Client: The target is a Crp/Fnr family transcriptional regulator from Leptolyngbya.

Target sequence: MMIQTILLIEDHAALRANLAEMLELEGYRVIEAEDGSSGIKLATEERPNLIVSDFELPIFDGFDVLRLLRQNLETMNIPILFLTGAVENNDRLKILKDRGEKYLSKPCSLSKVLAEIRECLS

Starting minibinder sequence: MNAEAEAIYRELLRKIEEVKQRPDSPRSEKLLELLREAAEEARHTKDPREARRLYLWFLVLFDFFPESR

The predicted pose of the binder on its target:
């Protein structure tokens, strides 16, 4: 059986570790990145099946990550799921929705985040 | 319920009490709803990995929202 690989972009070390272990227990291989720029480099090098990224990243936010990944032929088709603490009515999240990009607002249930991940990978 | 799942269940119950001490808010109410659901799942799961996944996800939610303390 093919193990699917998730690139996780999250700048908060404890959150990154907890989320990575949770995804590994679900059966995924996880590649961790602590910022947007290293995430883009790893996406190009490792070609993950899905990118799960915090939207609120320092210096290099989720829009910057999205733009650069979509400009590169090697990564433009990798699905992205953004995780955000912002409320649904945030103007930036509305732009994501209008572009057809996937995001989840926290707090949300484990079953919901896992279902979205599976949908992105299907 | 195995020992790890029971420990996780007890910790989730403790966190529920912590959130209940906060002023009411839509975010606190949603977090409380999710915590109660997670605790019920942990109480019934036969798989300690499922209980640990629930706990790790809760830590992601709890640490991300400092209002939850």
């Amino acid at each position: 059986m093919m193990i699917q690989t998730i690139l996780l972009i999250e700048d908060h070390a404890a959150l990154r570790a907890n989320l990575a272990e949770m995804l590994e227990l679900e059966g995924y291989r996880v590649i961790e990145a602590e910022d947007g720029s290293s995430g883009i480099k790893l996406a190009t090098e490792e070609r993950p099946n899905l990118i799960v990224s915090d939207f609120e990243l320092p210096i290099f936010d989720g829009f910057d990550v999205l733009r650069l990944l979509r400009q590169n032929l090697e990564t433009m088709n990798i699905p992205i799921l953004f995780l955000t603490g912002a409320v649904e009515n945030n103007d930036r999240l509305k732009i994501l929705k209008d572009r057809g990009e996937k995001y989840l607002s926290k707090p949300c249930s484990l079953s919901k985040v896992l279902a979205e991940i599976r949908e992105c990978l299907s | 319920m195995n020992a790890e799942a029971e420990a996780i269940y007890r910790e989730l119950l403790r966190k529920i009490e912590e959130v209940k001490q906060r002023p009411d808010s839509p975010r606190s109410e949603k977090l409380l709803e999710l915590l109660r659901e997670a605790a019920e799942e942990a109480r019934h799961t036969k798989d300690p990995r499922e209980a640990r996944r629930l706990y790790l996800w809760f830590l992601v939610l709890f640490d991300f929202f400092p209002e939850s303390r």

Consultant: Every structure and binding outcome discussed here is a computed prediction rather than a measurement.

Client: In the first trial, what happens to binding in the D63I variant?

Consultant: It is predicted to stay about where it is. Asp63, on the binder's third helix, only grazes the target's Leu15 and Asn18. Isoleucine rests against the target's His12, Ala14 and Leu15, but this added contact brings no clear benefit, so the starting design remains the best so far.

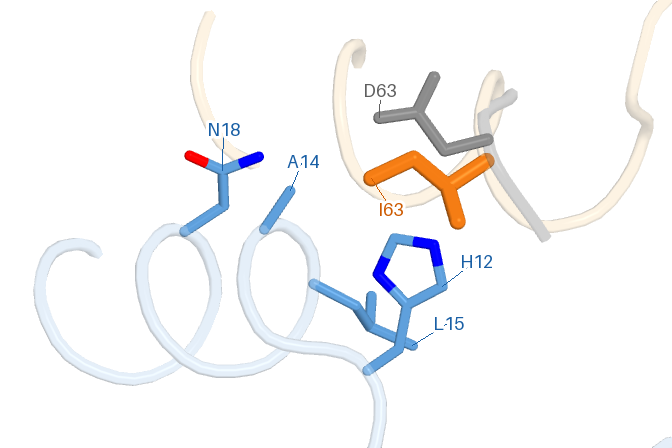
D63I near the target's His12, Ala14, Leu15 and Asn18, with the old side chain in gray, the new one in orange and target residues in blue. Throughout, dashed lines are the polar contacts of just the one model drawn; the text goes by what most predictions agree on, which may be fewer bonds.

Client: Is the W57I variant a stronger binder than the best design so far, or a weaker one?

Consultant: A weaker one, by prediction. Trp57, on the binder's third helix, lies against the target's Leu19, Met22, Cys108, Ser109, Leu110 and Val113, and hydrogen-bonds to the backbone of Cys108. With isoleucine, no reliable bound arrangement emerges. The smaller side chain probably cannot span this largely hydrophobic site, and it has no ring NH to donate a hydrogen bond. Trp57 stays.

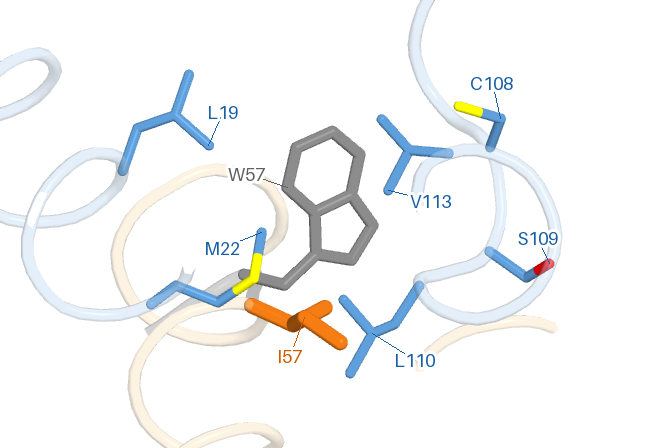
W57I laid onto the earlier design's pose, with the target's Leu19, Met22, Cys108, Ser109, Leu110 and Val113.

Client: Consider T45V. Does it raise, lower or preserve binding?

Consultant: It is predicted to lower it. Thr45 sits in a binder loop and has no lasting contact with the target, yet the valine variant has no dependable docking position. The contacts don't explain this. Threonine's hydroxyl may help shape the loop between the second and third helices, and it is retained.

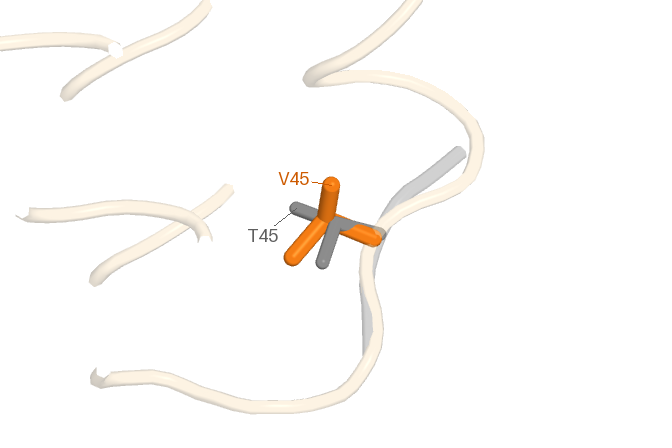
T45V, with no target residue close enough to be drawn.

Client: What is the binding consequence of R53I?

Consultant: Improvement, as modelled. Arg53, on the binder's third helix, lies against the target's Met22, Leu25 and Glu26, with a salt bridge to Glu26 and a hydrogen bond to the Leu25 backbone. Isoleucine gives up both polar links, keeps those neighbors and also reaches the target's Leu110. Elsewhere, the binder's Asp63 settles against the target's Leu15.

A compact hydrophobic side chain seems to suit this patch of methionine and leucine better than a long, charged one, perhaps because an exposed salt bridge must compete with water. R53I is carried forward in the new best design so far.

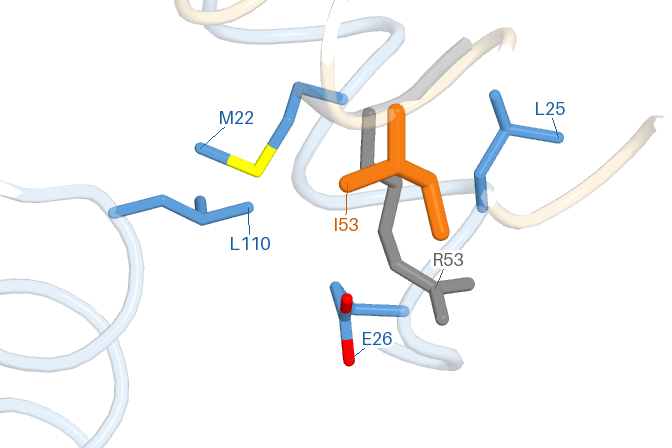
R53I with the target's Met22, Leu25, Glu26 and Leu110.

Client: Is E41D a gain or a loss for binding?

Consultant: Seemingly neither; the prediction is a wash. Position 41 is on the binder's second helix, and neither glutamate nor aspartate makes steady contact with the target. Shortening the side chain while keeping its charge apparently matters little here, and Glu41 remains.

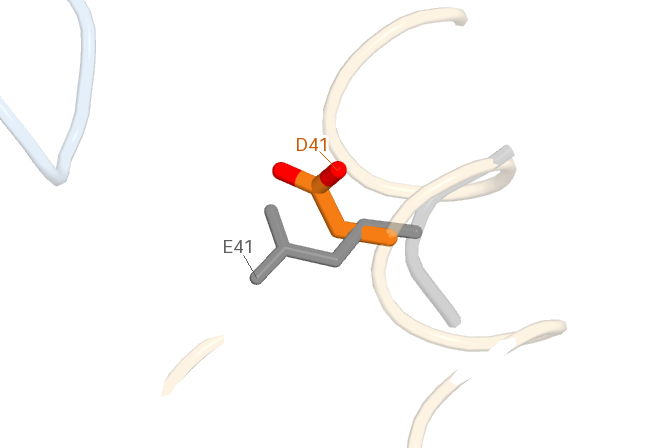
E41D, with no target residue near enough to be shown.

Client: Tell me whether F64W raises, lowers or preserves binding.

Consultant: It raises predicted binding. Phe64, at the end of the binder's third helix, touches the target's Leu15 and Lys106. Tryptophan keeps these and extends to the target's Leu83, Pro107 and Cys108, so the larger ring probably fills room that phenylalanine leaves empty.

The gain comes despite losses elsewhere: the binder's Ile53 no longer reaches the target's Leu110, and the binder's Trp57 drops its hydrogen bond to the target's Cys108 backbone. F64W joins R53I in the best design so far.

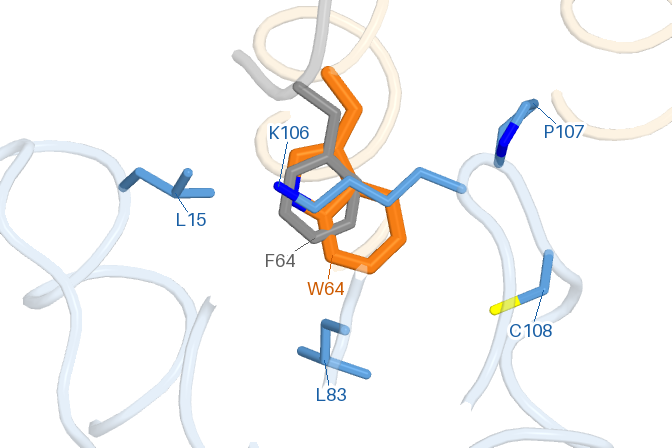
F64W with the target's Leu15, Leu83, Lys106, Pro107 and Cys108.

Client: What happens to binding with D63I, now that those two mutations are in place?

Consultant: It likely stays put, according to the prediction. The binder's Asp63 already touches the target's Leu15, and isoleucine again adds His12 and Ala14. The binder's Ile53 regains the target's Leu110, while the binder's Val60 loses the target's Asn18. In both backgrounds, extra hydrophobic contact at this spot brings no clear reward, so Asp63 is kept.

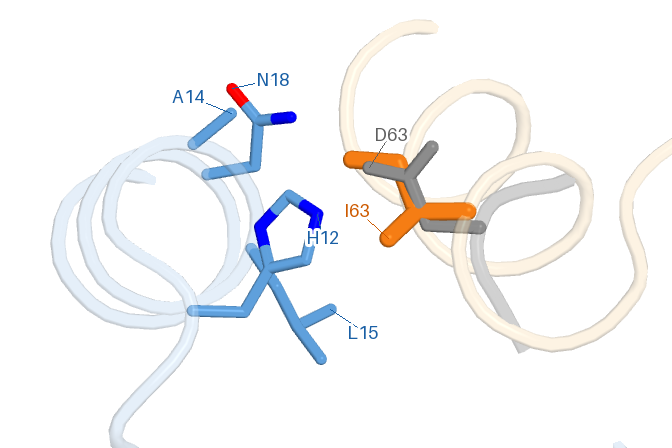
D63I with the target's His12, Ala14, Leu15 and Asn18.

Client: Which better describes the L34V variant: stronger than the best design so far, or weaker?

Consultant: Neither; it is predicted to bind about equally. Leu34, on the binder's second helix, covers Pro107, Cys108 and Ser109 in a target loop. The shorter valine keeps Cys108 and Ser109 but lets go of Pro107.

Other residues may compensate: the binder's Leu31 picks up the target's Pro107, its Glu37 hydrogen-bonds to the target's Ser111, and its Ile53 touches the target's Leu110. With no net gain, Leu34 stays.

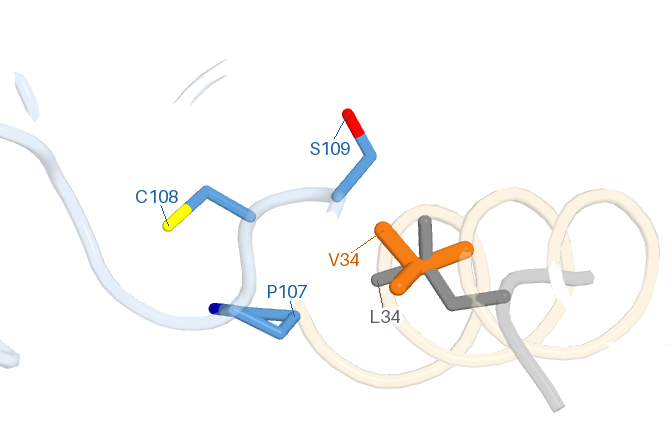
L34V with the target's Pro107, Cys108 and Ser109.

Client: Consider R49I. Does it raise, lower or preserve binding?

Consultant: It should roughly preserve it, going by the model. Arg49, early in the binder's third helix, leans on the target's Leu25, which isoleucine only brushes. That contact appears to contribute little. The same swap that helps at binder position 53 adds no hydrophobic contact here, and it is not adopted.

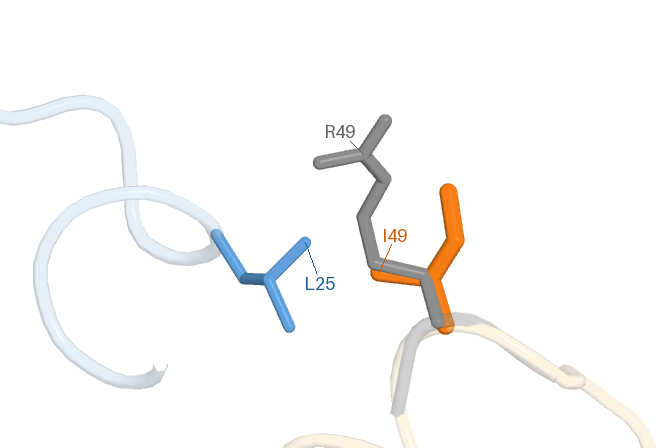
R49I with the target's Leu25.

Client: Can you give the binding consequence of L61I?

Consultant: None, to judge from the prediction. In the best design so far, Leu61 on the binder's third helix only skims the target's Pro107 and Cys108, and isoleucine does likewise. The binder's Ile53 recovers the target's Leu110, and its Trp57 recovers the hydrogen bond to the target's Cys108 backbone. Neither seems decisive, since the outcome hardly moves. Leu61 remains.

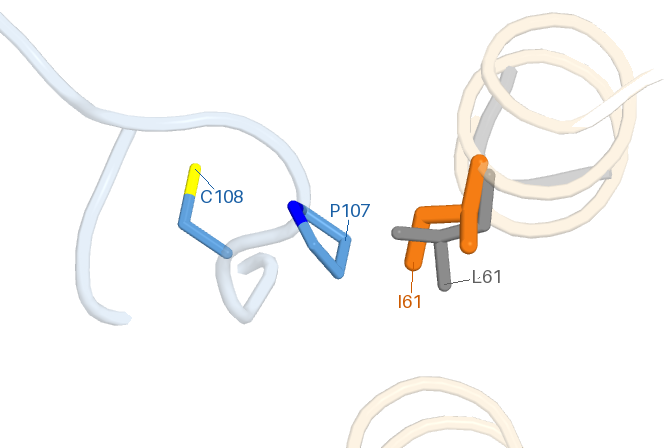
L61I with the target's Pro107 and Cys108.

Client: In your view, is V60E a gain or a loss for binding?

Consultant: A large predicted loss. Val60, on the binder's third helix, nestles against the target's Leu15, Asn18 and Leu19. With glutamate, the prediction finds no convincing way to seat the binder. The likely reason is that a carboxylate pressed between leucines must shed its water with no positive charge to pair with. Val60 is kept.

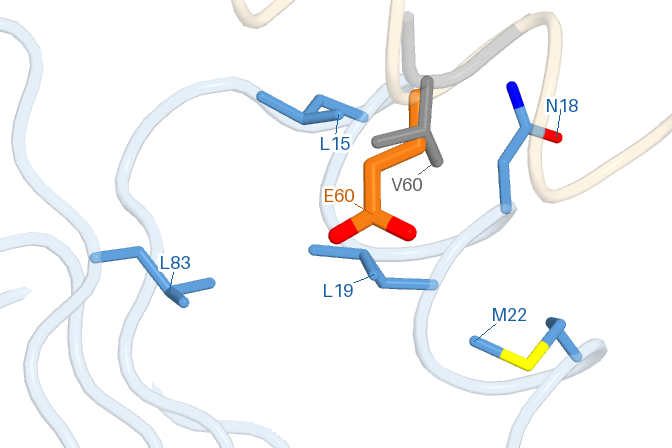
V60E laid onto the earlier design's pose, with the target's Leu15, Asn18, Leu19, Met22 and Leu83.

Client: Indicate whether L59N raises, lowers or preserves binding.

Consultant: It raises predicted binding by a wide margin. Leu59, on the binder's third helix, rests on the target's Asn18, whereas asparagine makes only glancing contact with it. Elsewhere, the binder's Leu31 comes to lie against the target's Pro107.

These small shifts don't account for so large a change. A polar side chain may be more comfortable beside Asn18, or may let the binder sit a little differently, but both ideas are conjecture. L59N joins R53I and F64W in the best design so far.

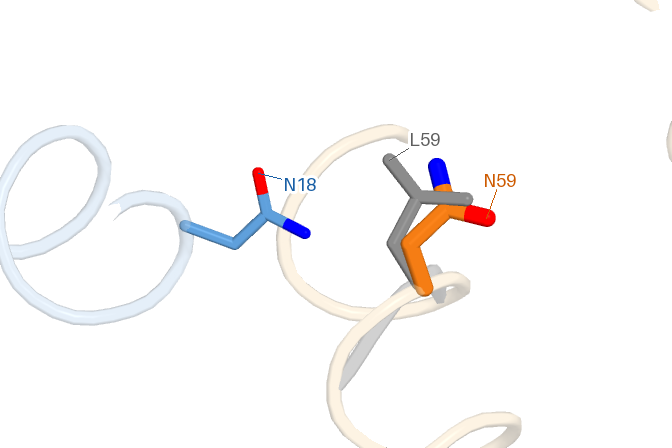
L59N with the target's Asn18.

Client: What happens to binding in the L56N variant?

Consultant: It is expected to fall sharply. Leu56, one turn from position 59 on the same binder helix, fits against the target's Asn18, Glu21 and Met22. The asparagine variant yields no trustworthy complex. Leucine probably supplies needed hydrophobic cover for Met22 and the carbon portions of its neighbors, which a small amide cannot provide. Leu56 stays.

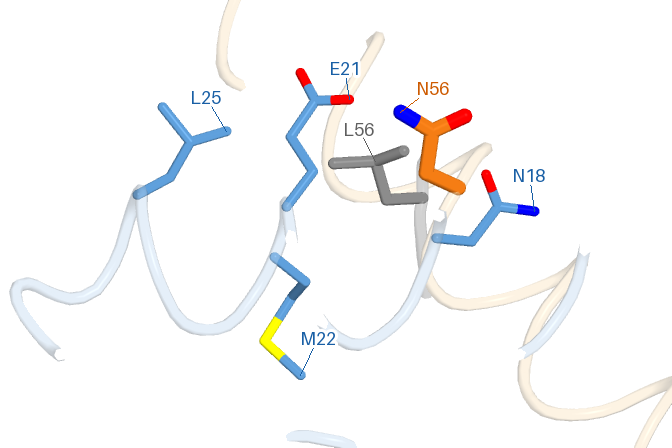
L56N laid onto the earlier design's pose, with the target's Asn18, Glu21, Met22 and Leu25.

Client: Does R27E make a stronger or a weaker binder than the best design so far?

Consultant: Neither; the two are computed to bind about equivalently. Arg27, near the start of the binder's second helix, hydrogen-bonds to the backbone of the target's Gly85. Glutamate has no persistent target contact, which suggests that both this bond and the positive charge are dispensable. The mutation is not taken up.

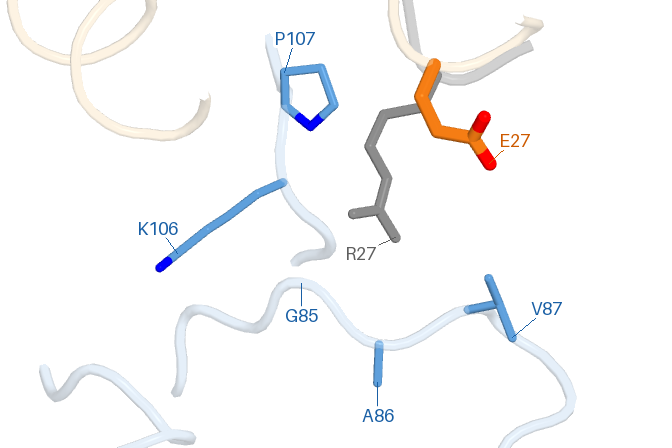
R27E with the target's Gly85, Ala86, Val87, Lys106 and Pro107.

Client: Consider R27I instead. Does it raise, lower or preserve binding?

Consultant: It lowers it in the prediction. Isoleucine also forfeits the bond to the target's Gly85 and finds no steady partner, and the binder's Phe65 loses contact with the target's Lys106. Since glutamate gives up the Gly85 bond without clear cost, that loss alone is an unlikely cause. The position may prefer a polar, flexible side chain to a branched hydrophobic one. Arg27 remains.

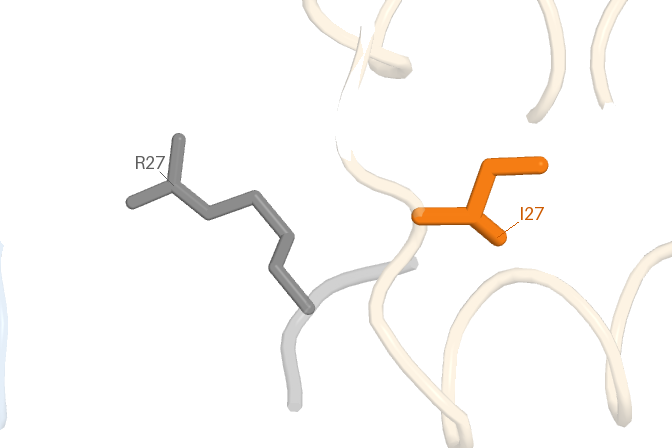
R27I with the old binder laid onto the new pose and no target residue close enough to be drawn.

Client: What does L34A do to binding?

Consultant: Decline, as predicted. The binder's Leu34 covers the target's Pro107, Cys108 and Ser109, but alanine holds on to none of them, and the binder's Leu31 also slips off Pro107. Valine, which is tolerated, still reaches Cys108 and Ser109, so this position seems to need enough bulk to meet the loop. Leu34 is kept.

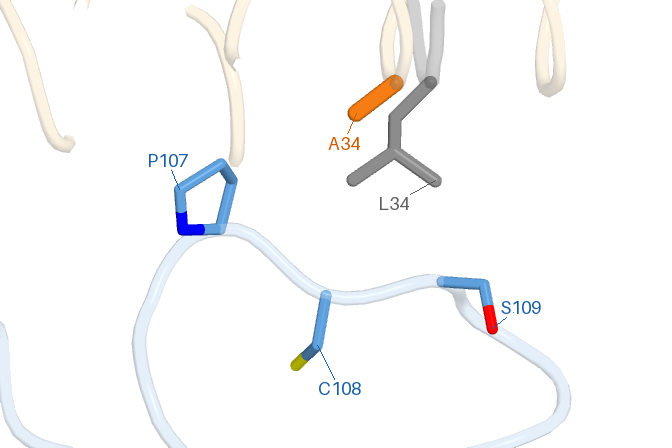
L34A with the target's Pro107, Cys108 and Ser109.

Client: Which design is best overall?

Consultant: The one carrying R53I, L59N and F64W. It is predicted to bind far better than the starting design, and its modelled interface is a confident one.

Its sequence is: MNAEAEAIYRELLRKIEEVKQRPDSPRSEKLLELLREAAEEARHTKDPREARILYLWFNVLFDWFPESR

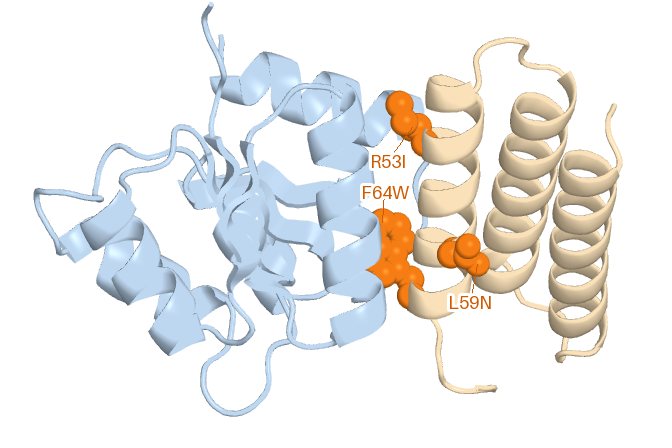
The whole final complex, with the target in pale blue, the binder in pale orange and the side chains that differ from the start as orange spheres.

Client: What does this target want from a binder?

Consultant: The predictions favor a hydrophobic face on the binder's third helix, set against the target's helix from Leu15 to Glu26 and its stretch from Lys106 to Val113. On the binder, that means leucine at 56, valine at 60, isoleucine rather than arginine at 53, and tryptophan's large ring at both 57 and 64. The second helix needs leucine or valine at 34 to meet the target's loop. Nearer the margins, the predictions favor asparagine over leucine at 59 and a polar, charged residue at 27.

They argue against asparagine at binder position 56, glutamate at 60, shrinking 57 to isoleucine or 34 to alanine, and isoleucine at 27. They also favor leaving the binder's Thr45 alone, although it makes no steady target contact. Isoleucine at 49, 61 or 63 brings no clear predicted gain, so hydrophobic additions appear to help only where the target has a suitable patch to receive them.